Nanobody designs against a DRTGG domain-containing protein

The target, a DRTGG domain-containing protein: MRFPDISSCLECEEYHRGEAYESAVVEYVTAGDLMSEVLVFDKENLLLITALNSEQTLRTAHVVDALGVVLVNGKRPSDAMIKLASEMGISLLSTKKTLFDTCVALHYLISKAECGA

The starting nanobody: QVQLVESGGGLVQAGGSLRLSCGASGTSVRAYEVGWYRQASGKQRELVASILGESYIKYADSVKGRFTISRDNAKNTVYLQMNSLKPEDTAVYYCKAEVFEGSRLRDYWGQGTQVTVSS

In silico complex, binder last:
Amino acid sequence: MRFPDISSCLECEEYHRGEAYESAVVEYVTAGDLMSEVLVFDKENLLLITALNSEQTLRTAHVVDALGVVLVNGKRPSDAMIKLASEMGISLLSTKKTLFDTCVALHYLISKAECGA
Amino acid sequence: QVQLVESGGGLVQAGGSLRLSCGASGTSVRAYEVGWYRQASGKQRELVASILGESYIKYADSVKGRFTISRDNAKNTVYLQMNSLKPEDTAVYYCKAEVFEGSRLRDYWGQGTQVTVSS
């Protein structure tokens, strides 16, 4: 999956586009609000989906080298979070969808990408 | 309420061009897979083209290189540009959207628009 497709399908508000926004390929997705479980996730090309609207989310995403973060439930990040995302090179998006509905929509998108030309 | 309204059908000579429009209301075309299907008299409805997101586009083999699907998010509209039309393209053309209502996937169809290609 690429960020433009993710943003389109989730109807995202985009708060920061990381440097490789259009070219980066998201290969792994983790979803949850417990950052201790995110910290053990050792995968490349990671997207983090979370309701945790906090600077801690970005610090965790940075430690695990995530490509981006999608905040769910229509949450709006603070200006401090947006600055942090910019400094770390992490794409920061939000969707009005719930955590579960976001995961369902992303699974659908993954399925279509596997069948794509 | 999700509604899809097709327009742009009509009579056109072989080798000609036509652009179909699928205007959507009650949903956002950027978020969902939207496709064009056609049904010729006495035949099954078949996929012609579909678009999902920014990069997932499909075409039936019979229309590749002649037809182009596109989307205008500001107008909430999906287009089918049909070039080099053949009599075999004569059919009723339908727009379909696969829409999430929460976590449930629902299909919505337009009423159809007739395309007739004369020799």

The site is mostly helical. One stretch of the target runs from Pro4 through Asp5, Ser8 and Cys9 to a loop bearing Glu11; another presents Val104, Ala105, Tyr108, Leu109, Lys112 and Ala113. Numbering is sequential along each chain, with no antibody scheme. All structures and binding outcomes here are computed, not measured. Each design makes swaps in the nanobody and is compared with the parent sequence, the best so far, which stays unchanged unless a replacement is noted.

Y56W/E98W is predicted to bind far worse, and no reliable pose emerges. In the parent, Tyr56 of CDR2 rests on target Asp5, Leu109 and Ala113, while Glu98 of CDR3 hydrogen-bonds to target Tyr108 and salt-bridges to Lys112. Tryptophan adds bulk and cannot supply that negative charge.

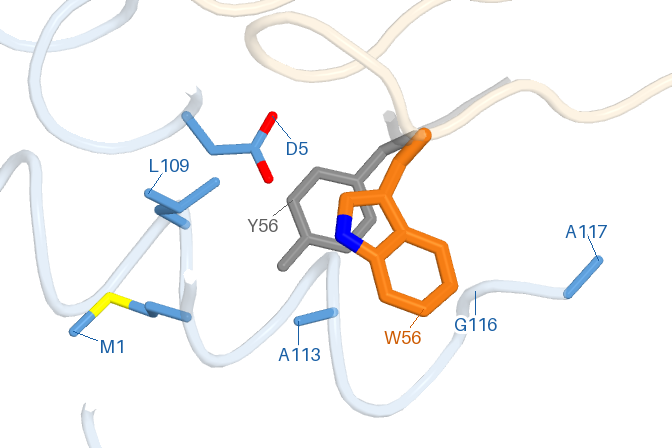
Y56W overlaid on the parent's pose near target Asp5, Leu109 and Ala113, with the old side chain gray, the new orange and target residues blue. The close-ups each come from a single predicted structure, whose polar contacts are dashed; only those that persist from model to model count as bonds in the text.

With E54K/Y56D, the modelled interface deteriorates sharply, leaving the pose uncertain. The nanobody's Glu54 had touched target Pro4 and bonded to Asp5 through its backbone. Aspartate at 56 would bring charge to a largely nonpolar patch beside Asp5, a plausible penalty.

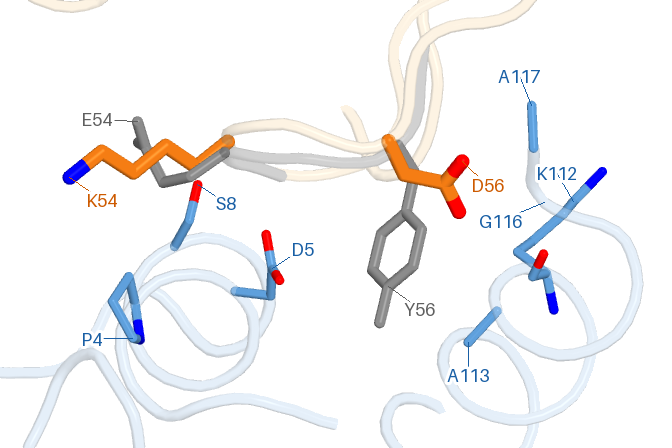
E54K/Y56D overlaid on the parent's pose near target Pro4, Asp5 and Ala113.

Y32H/F100L is predicted to bind better and becomes the parent sequence. In CDR1, Tyr32 only grazed target Glu11, and histidine makes no lasting contact. In CDR3, leucine covers target Val104, Ala105 and Tyr108 as phenylalanine did. New hydrogen bonds from nanobody Ser28 to Glu11 and Arg30 to Ser7 may help, but neither swap can be credited alone.

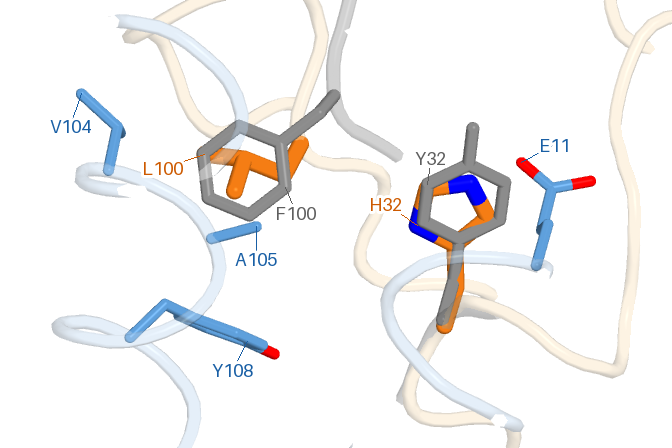
Y32H/F100L with target Glu11, Val104, Ala105 and Tyr108.

K58T/L100F leaves predicted affinity about the same. Lys58 in CDR2 merely brushed target Gly116, and threonine has no steady partner. The restored phenylalanine covers the same patch as leucine, suggesting that either suits it.

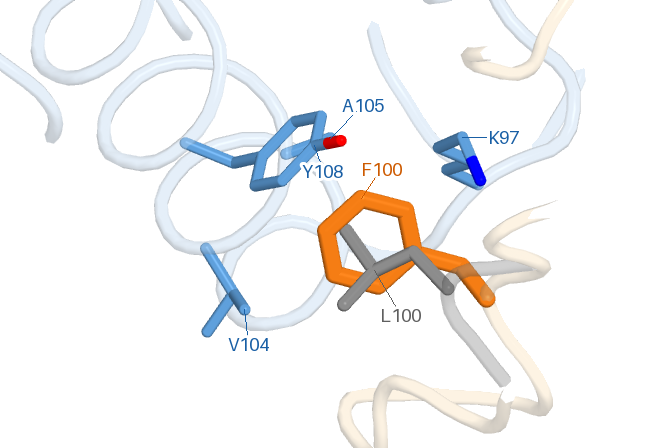
L100F beside target Val104, Ala105 and Tyr108.

Y56F/L105V is predicted to be harmless, though no gain. Phenylalanine keeps tyrosine's contacts with target Asp5, Leu109 and Ala113, so the hydroxyl seems dispensable. In CDR3, valine still reaches target Tyr108, as leucine did.

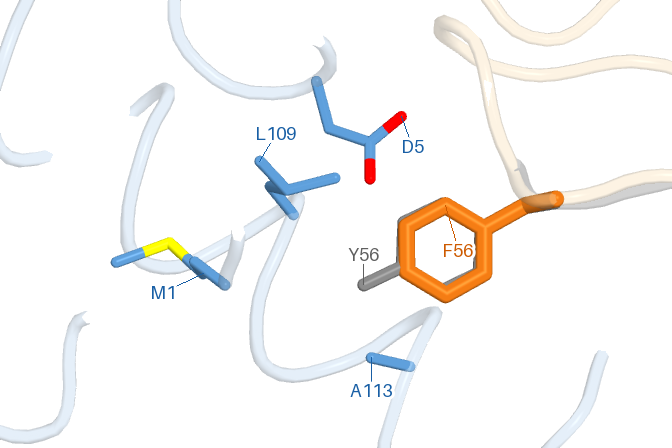
Y56F beside target Asp5, Leu109 and Ala113.

G53P/Y56N is much less likely to bind, by the model, which finds no dependable pose. Nanobody Gly53 lies just against target Asp5, Ser8 and Cys9, where proline could crowd the site or distort CDR2. Asparagine also gives up the broad nonpolar surface at 56.

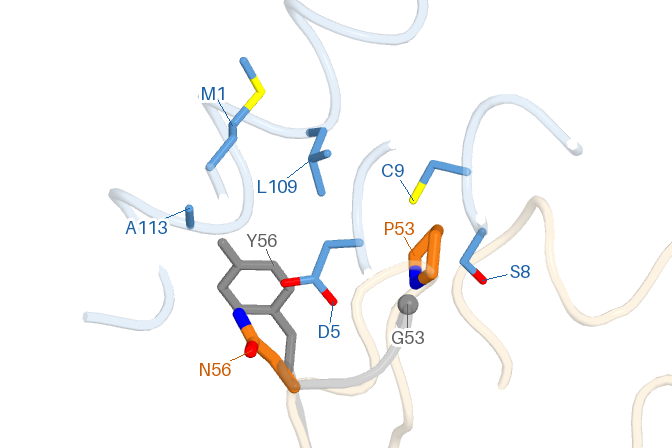
G53P/Y56N overlaid on the parent's pose near target Asp5, Ser8, Cys9 and Leu109.

Predicted affinity is lower for R30V/S103W. Arg30 in CDR1 had hydrogen-bonded to target Ser7, Ser8 and Cys12; valine only leans on Ser8 and Glu11. In CDR3, tryptophan trades serine's contact with target Val104 for one with the target's Phe100. The lost hydrogen bonds are a likely cost.

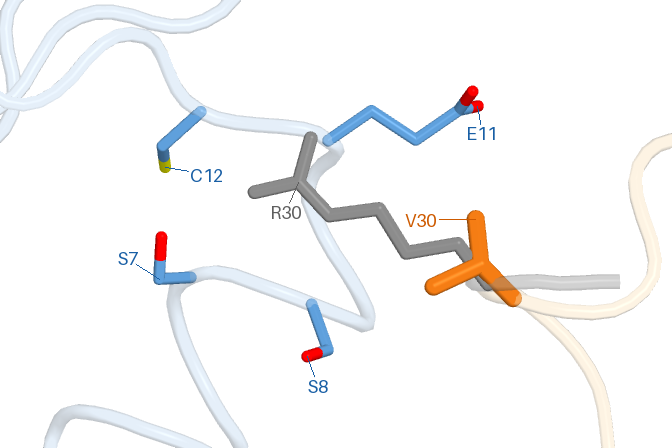
R30V with target Ser7, Ser8, Glu11 and Cys12.

A31E/Y56I is predicted to bind worse. Glu31 in CDR1 gains a salt bridge to target Lys97 but sits near the like-charged Glu11, which alanine touched without repulsion. Isoleucine at 56 keeps target Ala113 and loses Asp5 and Leu109. Either change could be responsible.

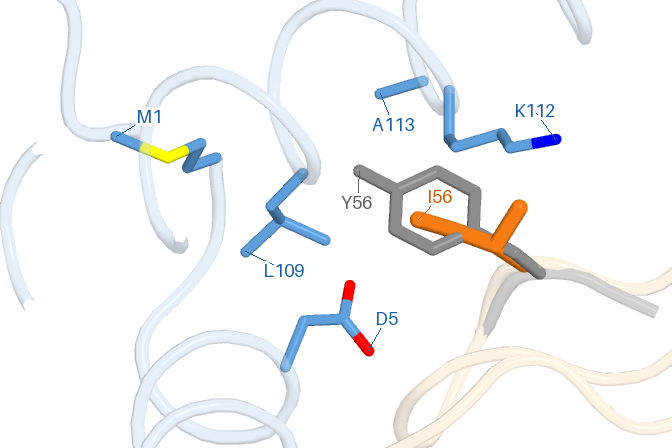
Y56I near target Asp5, Leu109 and Ala113.

Under S55V/L100F, the modelled interface deteriorates greatly. Ser55 in CDR2 bonded to target Asp5 through both backbone and hydroxyl, and valine retains only the backbone bond. Since L100F keeps its contacts and was tolerated earlier, suspicion falls on the missing hydroxyl.

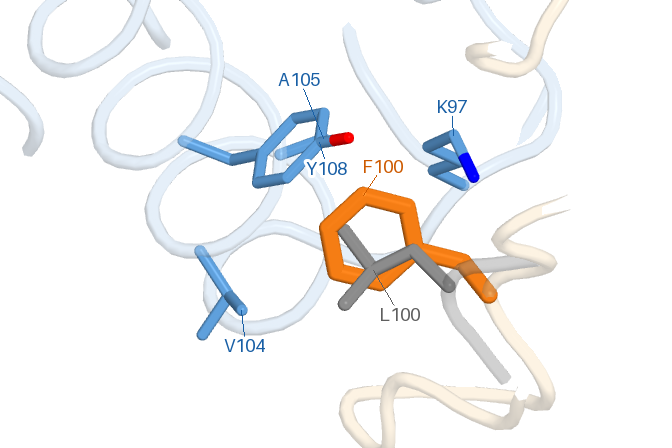
L100F near target Lys97, Val104, Ala105 and Tyr108.

S28G/L52I is predicted to be very harmful and yields no trustworthy pose. Glycine removes the Ser28 hydroxyl that bonded to target Glu11 and may loosen CDR1. Leu52 in CDR2 had nestled against target Cys9 and Lys112, where isoleucine's earlier branch point may fit differently.

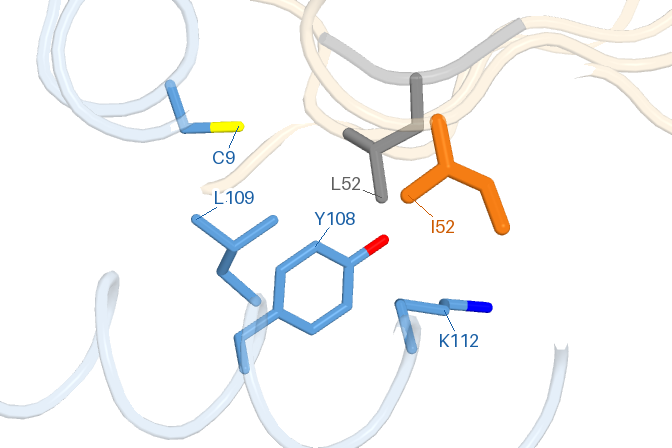
L52I overlaid on the parent's pose near target Cys9, Tyr108, Leu109 and Lys112.

For R30N/L100I, predicted affinity is far lower. Asparagine bonds to target Ser8 but loses arginine's reach to Ser7, Glu11 and Cys12. Isoleucine holds target Tyr108 while letting go of Val104 and Ala105. Both ends of the interface thin out.

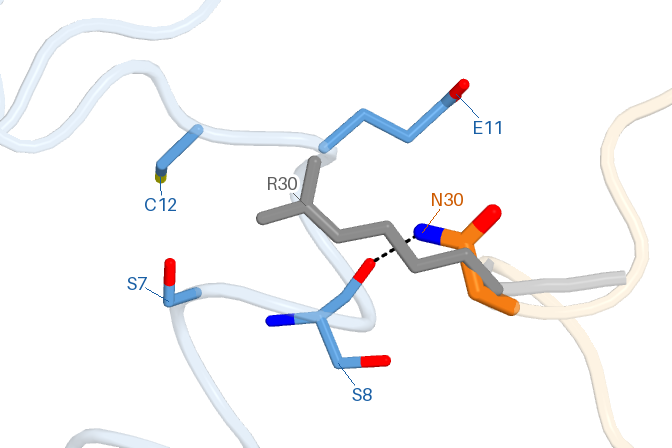
R30N with target Ser7, Ser8, Glu11 and Cys12.

S28G/G53A is predicted to bind much worse, with its placement unresolved. The Ser28 bond to target Glu11 is again removed, and even alanine's methyl may be too large beside target Asp5, Ser8 and Cys9. These effects cannot be separated.

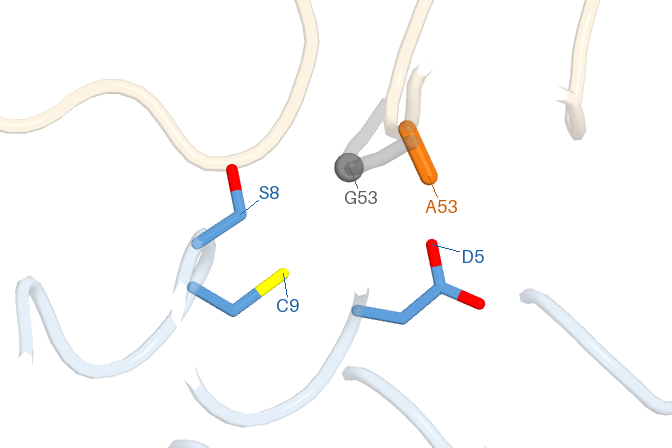
G53A overlaid on the parent's pose near target Asp5, Ser8 and Cys9.

By the model, R30S/E98W is far less likely to bind, and no convincing pose forms. Serine is probably too short to span target Ser7 to Cys12 as arginine does, and tryptophan cannot replace the salt bridge from Glu98 to target Lys112.

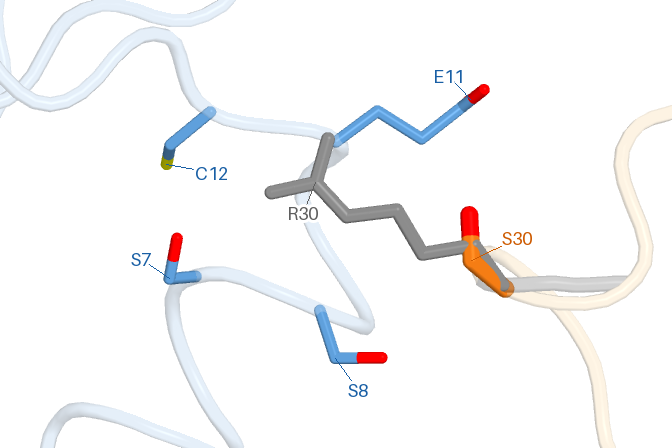
R30S overlaid on the parent's pose near target Ser7, Ser8, Glu11 and Cys12.

L52I/S55L lowers predicted affinity steeply. Isoleucine actually adds target Tyr108 and Leu109 to its neighbours, and leucine at 55 reaches target Arg2. Yet the side-chain hydrogen bond to Asp5 disappears, as with valine, suggesting that extra packing does not compensate for it.

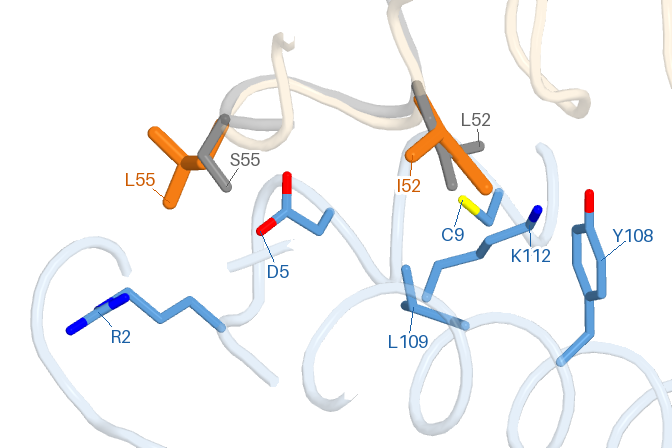
L52I/S55L with target Arg2, Asp5, Cys9, Tyr108 and Lys112.

With Y56M/L100F, the modelled interface improves, and this becomes the parent sequence. Flexible, nonpolar methionine keeps target Leu109 and Ala113 while exchanging Asp5 for Lys112. Phenylalanine covers its usual patch, and nanobody Ser103 gains a backbone bond to target Asp101. L100F brought no gain in earlier pairings, which points toward methionine without isolating it.

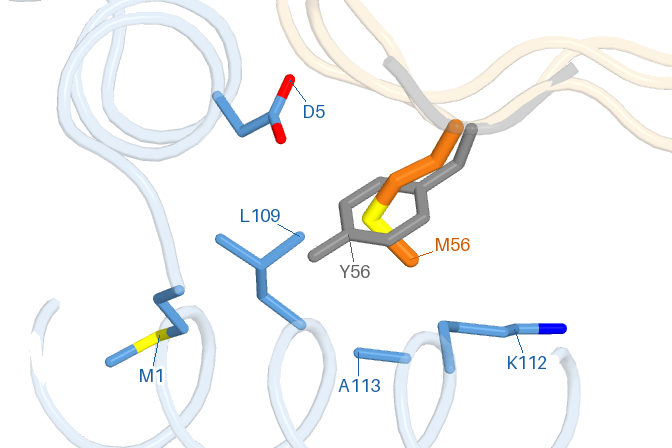
Y56M near target Asp5, Leu109, Lys112 and Ala113.

S28L/E98M is predicted to bind far worse and has no well-defined pose. Ser28 now only skims target Glu11, whereas Glu98 still bonds to target Tyr108 and Lys112. Methionine lacks the carboxylate for that role, making it the likelier cause.

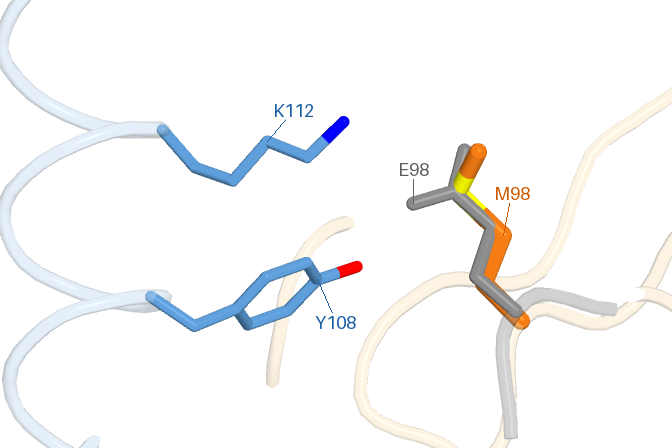
E98M overlaid on the parent's pose near target Tyr108 and Lys112.

The modelled interface deteriorates badly with L52R/S103Y. Arginine loses leucine's contacts with target Cys9 and Tyr108 and brings positive charge beside Lys112, whose salt bridge to nanobody Glu98 vanishes. Tyrosine at 103 keeps the packing on target Phe100 and Val104 but loses the backbone bond to Asp101.

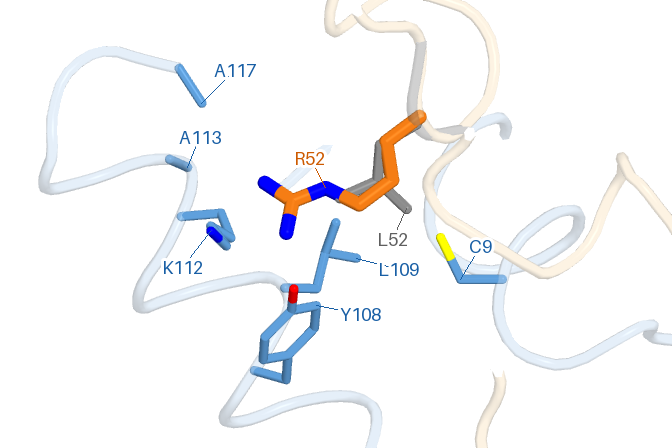
L52R among target Cys9, Tyr108, Leu109 and Lys112.

L52F/E54K has much lower predicted affinity. Phenylalanine touches the same target residues as leucine, and lysine preserves the contacts with target Pro4 and Asp5. A hydrogen bond from framework Arg71 to target Ser8 is lost, but the contacts do not really explain so large a drop.

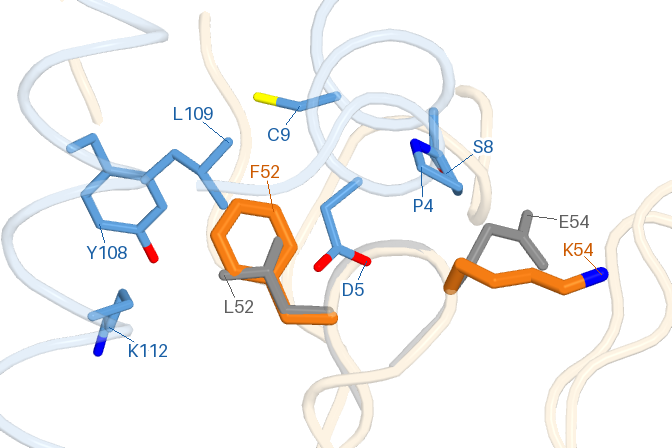
L52F/E54K with target Pro4, Asp5, Cys9, Tyr108 and Lys112.

The best design overall carries Y32H/Y56M, with position 100 back at its original phenylalanine. It is predicted to bind better than the start, with a confidently modelled interface.

Its sequence: QVQLVESGGGLVQAGGSLRLSCGASGTSVRAHEVGWYRQASGKQRELVASILGESMIKYADSVKGRFTISRDNAKNTVYLQMNSLKPEDTAVYYCKAEVFEGSRLRDYWGQGTQVTVSS

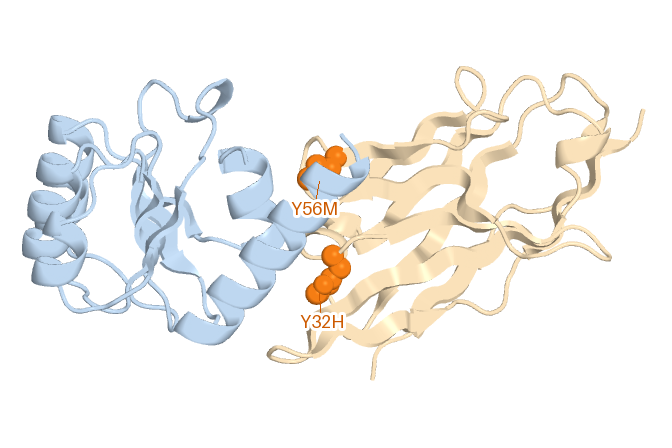
The whole final complex, target pale blue and nanobody pale orange, with side chains that differ from the start as orange spheres.

The predictions favor a nonpolar centre edged by specific polar bonds, although paired swaps leave each assignment an inference. At the centre, they favor nanobody Leu52 against target Cys9, Tyr108, Leu109 and Lys112; methionine at 56 over target Leu109 and Ala113, with tyrosine or phenylalanine also serviceable; and phenylalanine or leucine at 100 across target Val104, Ala105 and Tyr108. Around it, they favor the nanobody's long Arg30 reaching target Ser7, Ser8 and Cys12, its Ser55 hydroxyl on target Asp5, and its acidic Glu33 and Glu98 beside target Lys112.

They weigh against shortening Arg30, removing the hydroxyl at 55 or the charge at 98, and placing small polar residues at 56. Designs that replace Ser28, Leu52, Gly53 or Glu54, or enlarge Ser103, also fare poorly in the model, as do those setting an acid beside target Glu11 or a base at 52 beside target Lys112.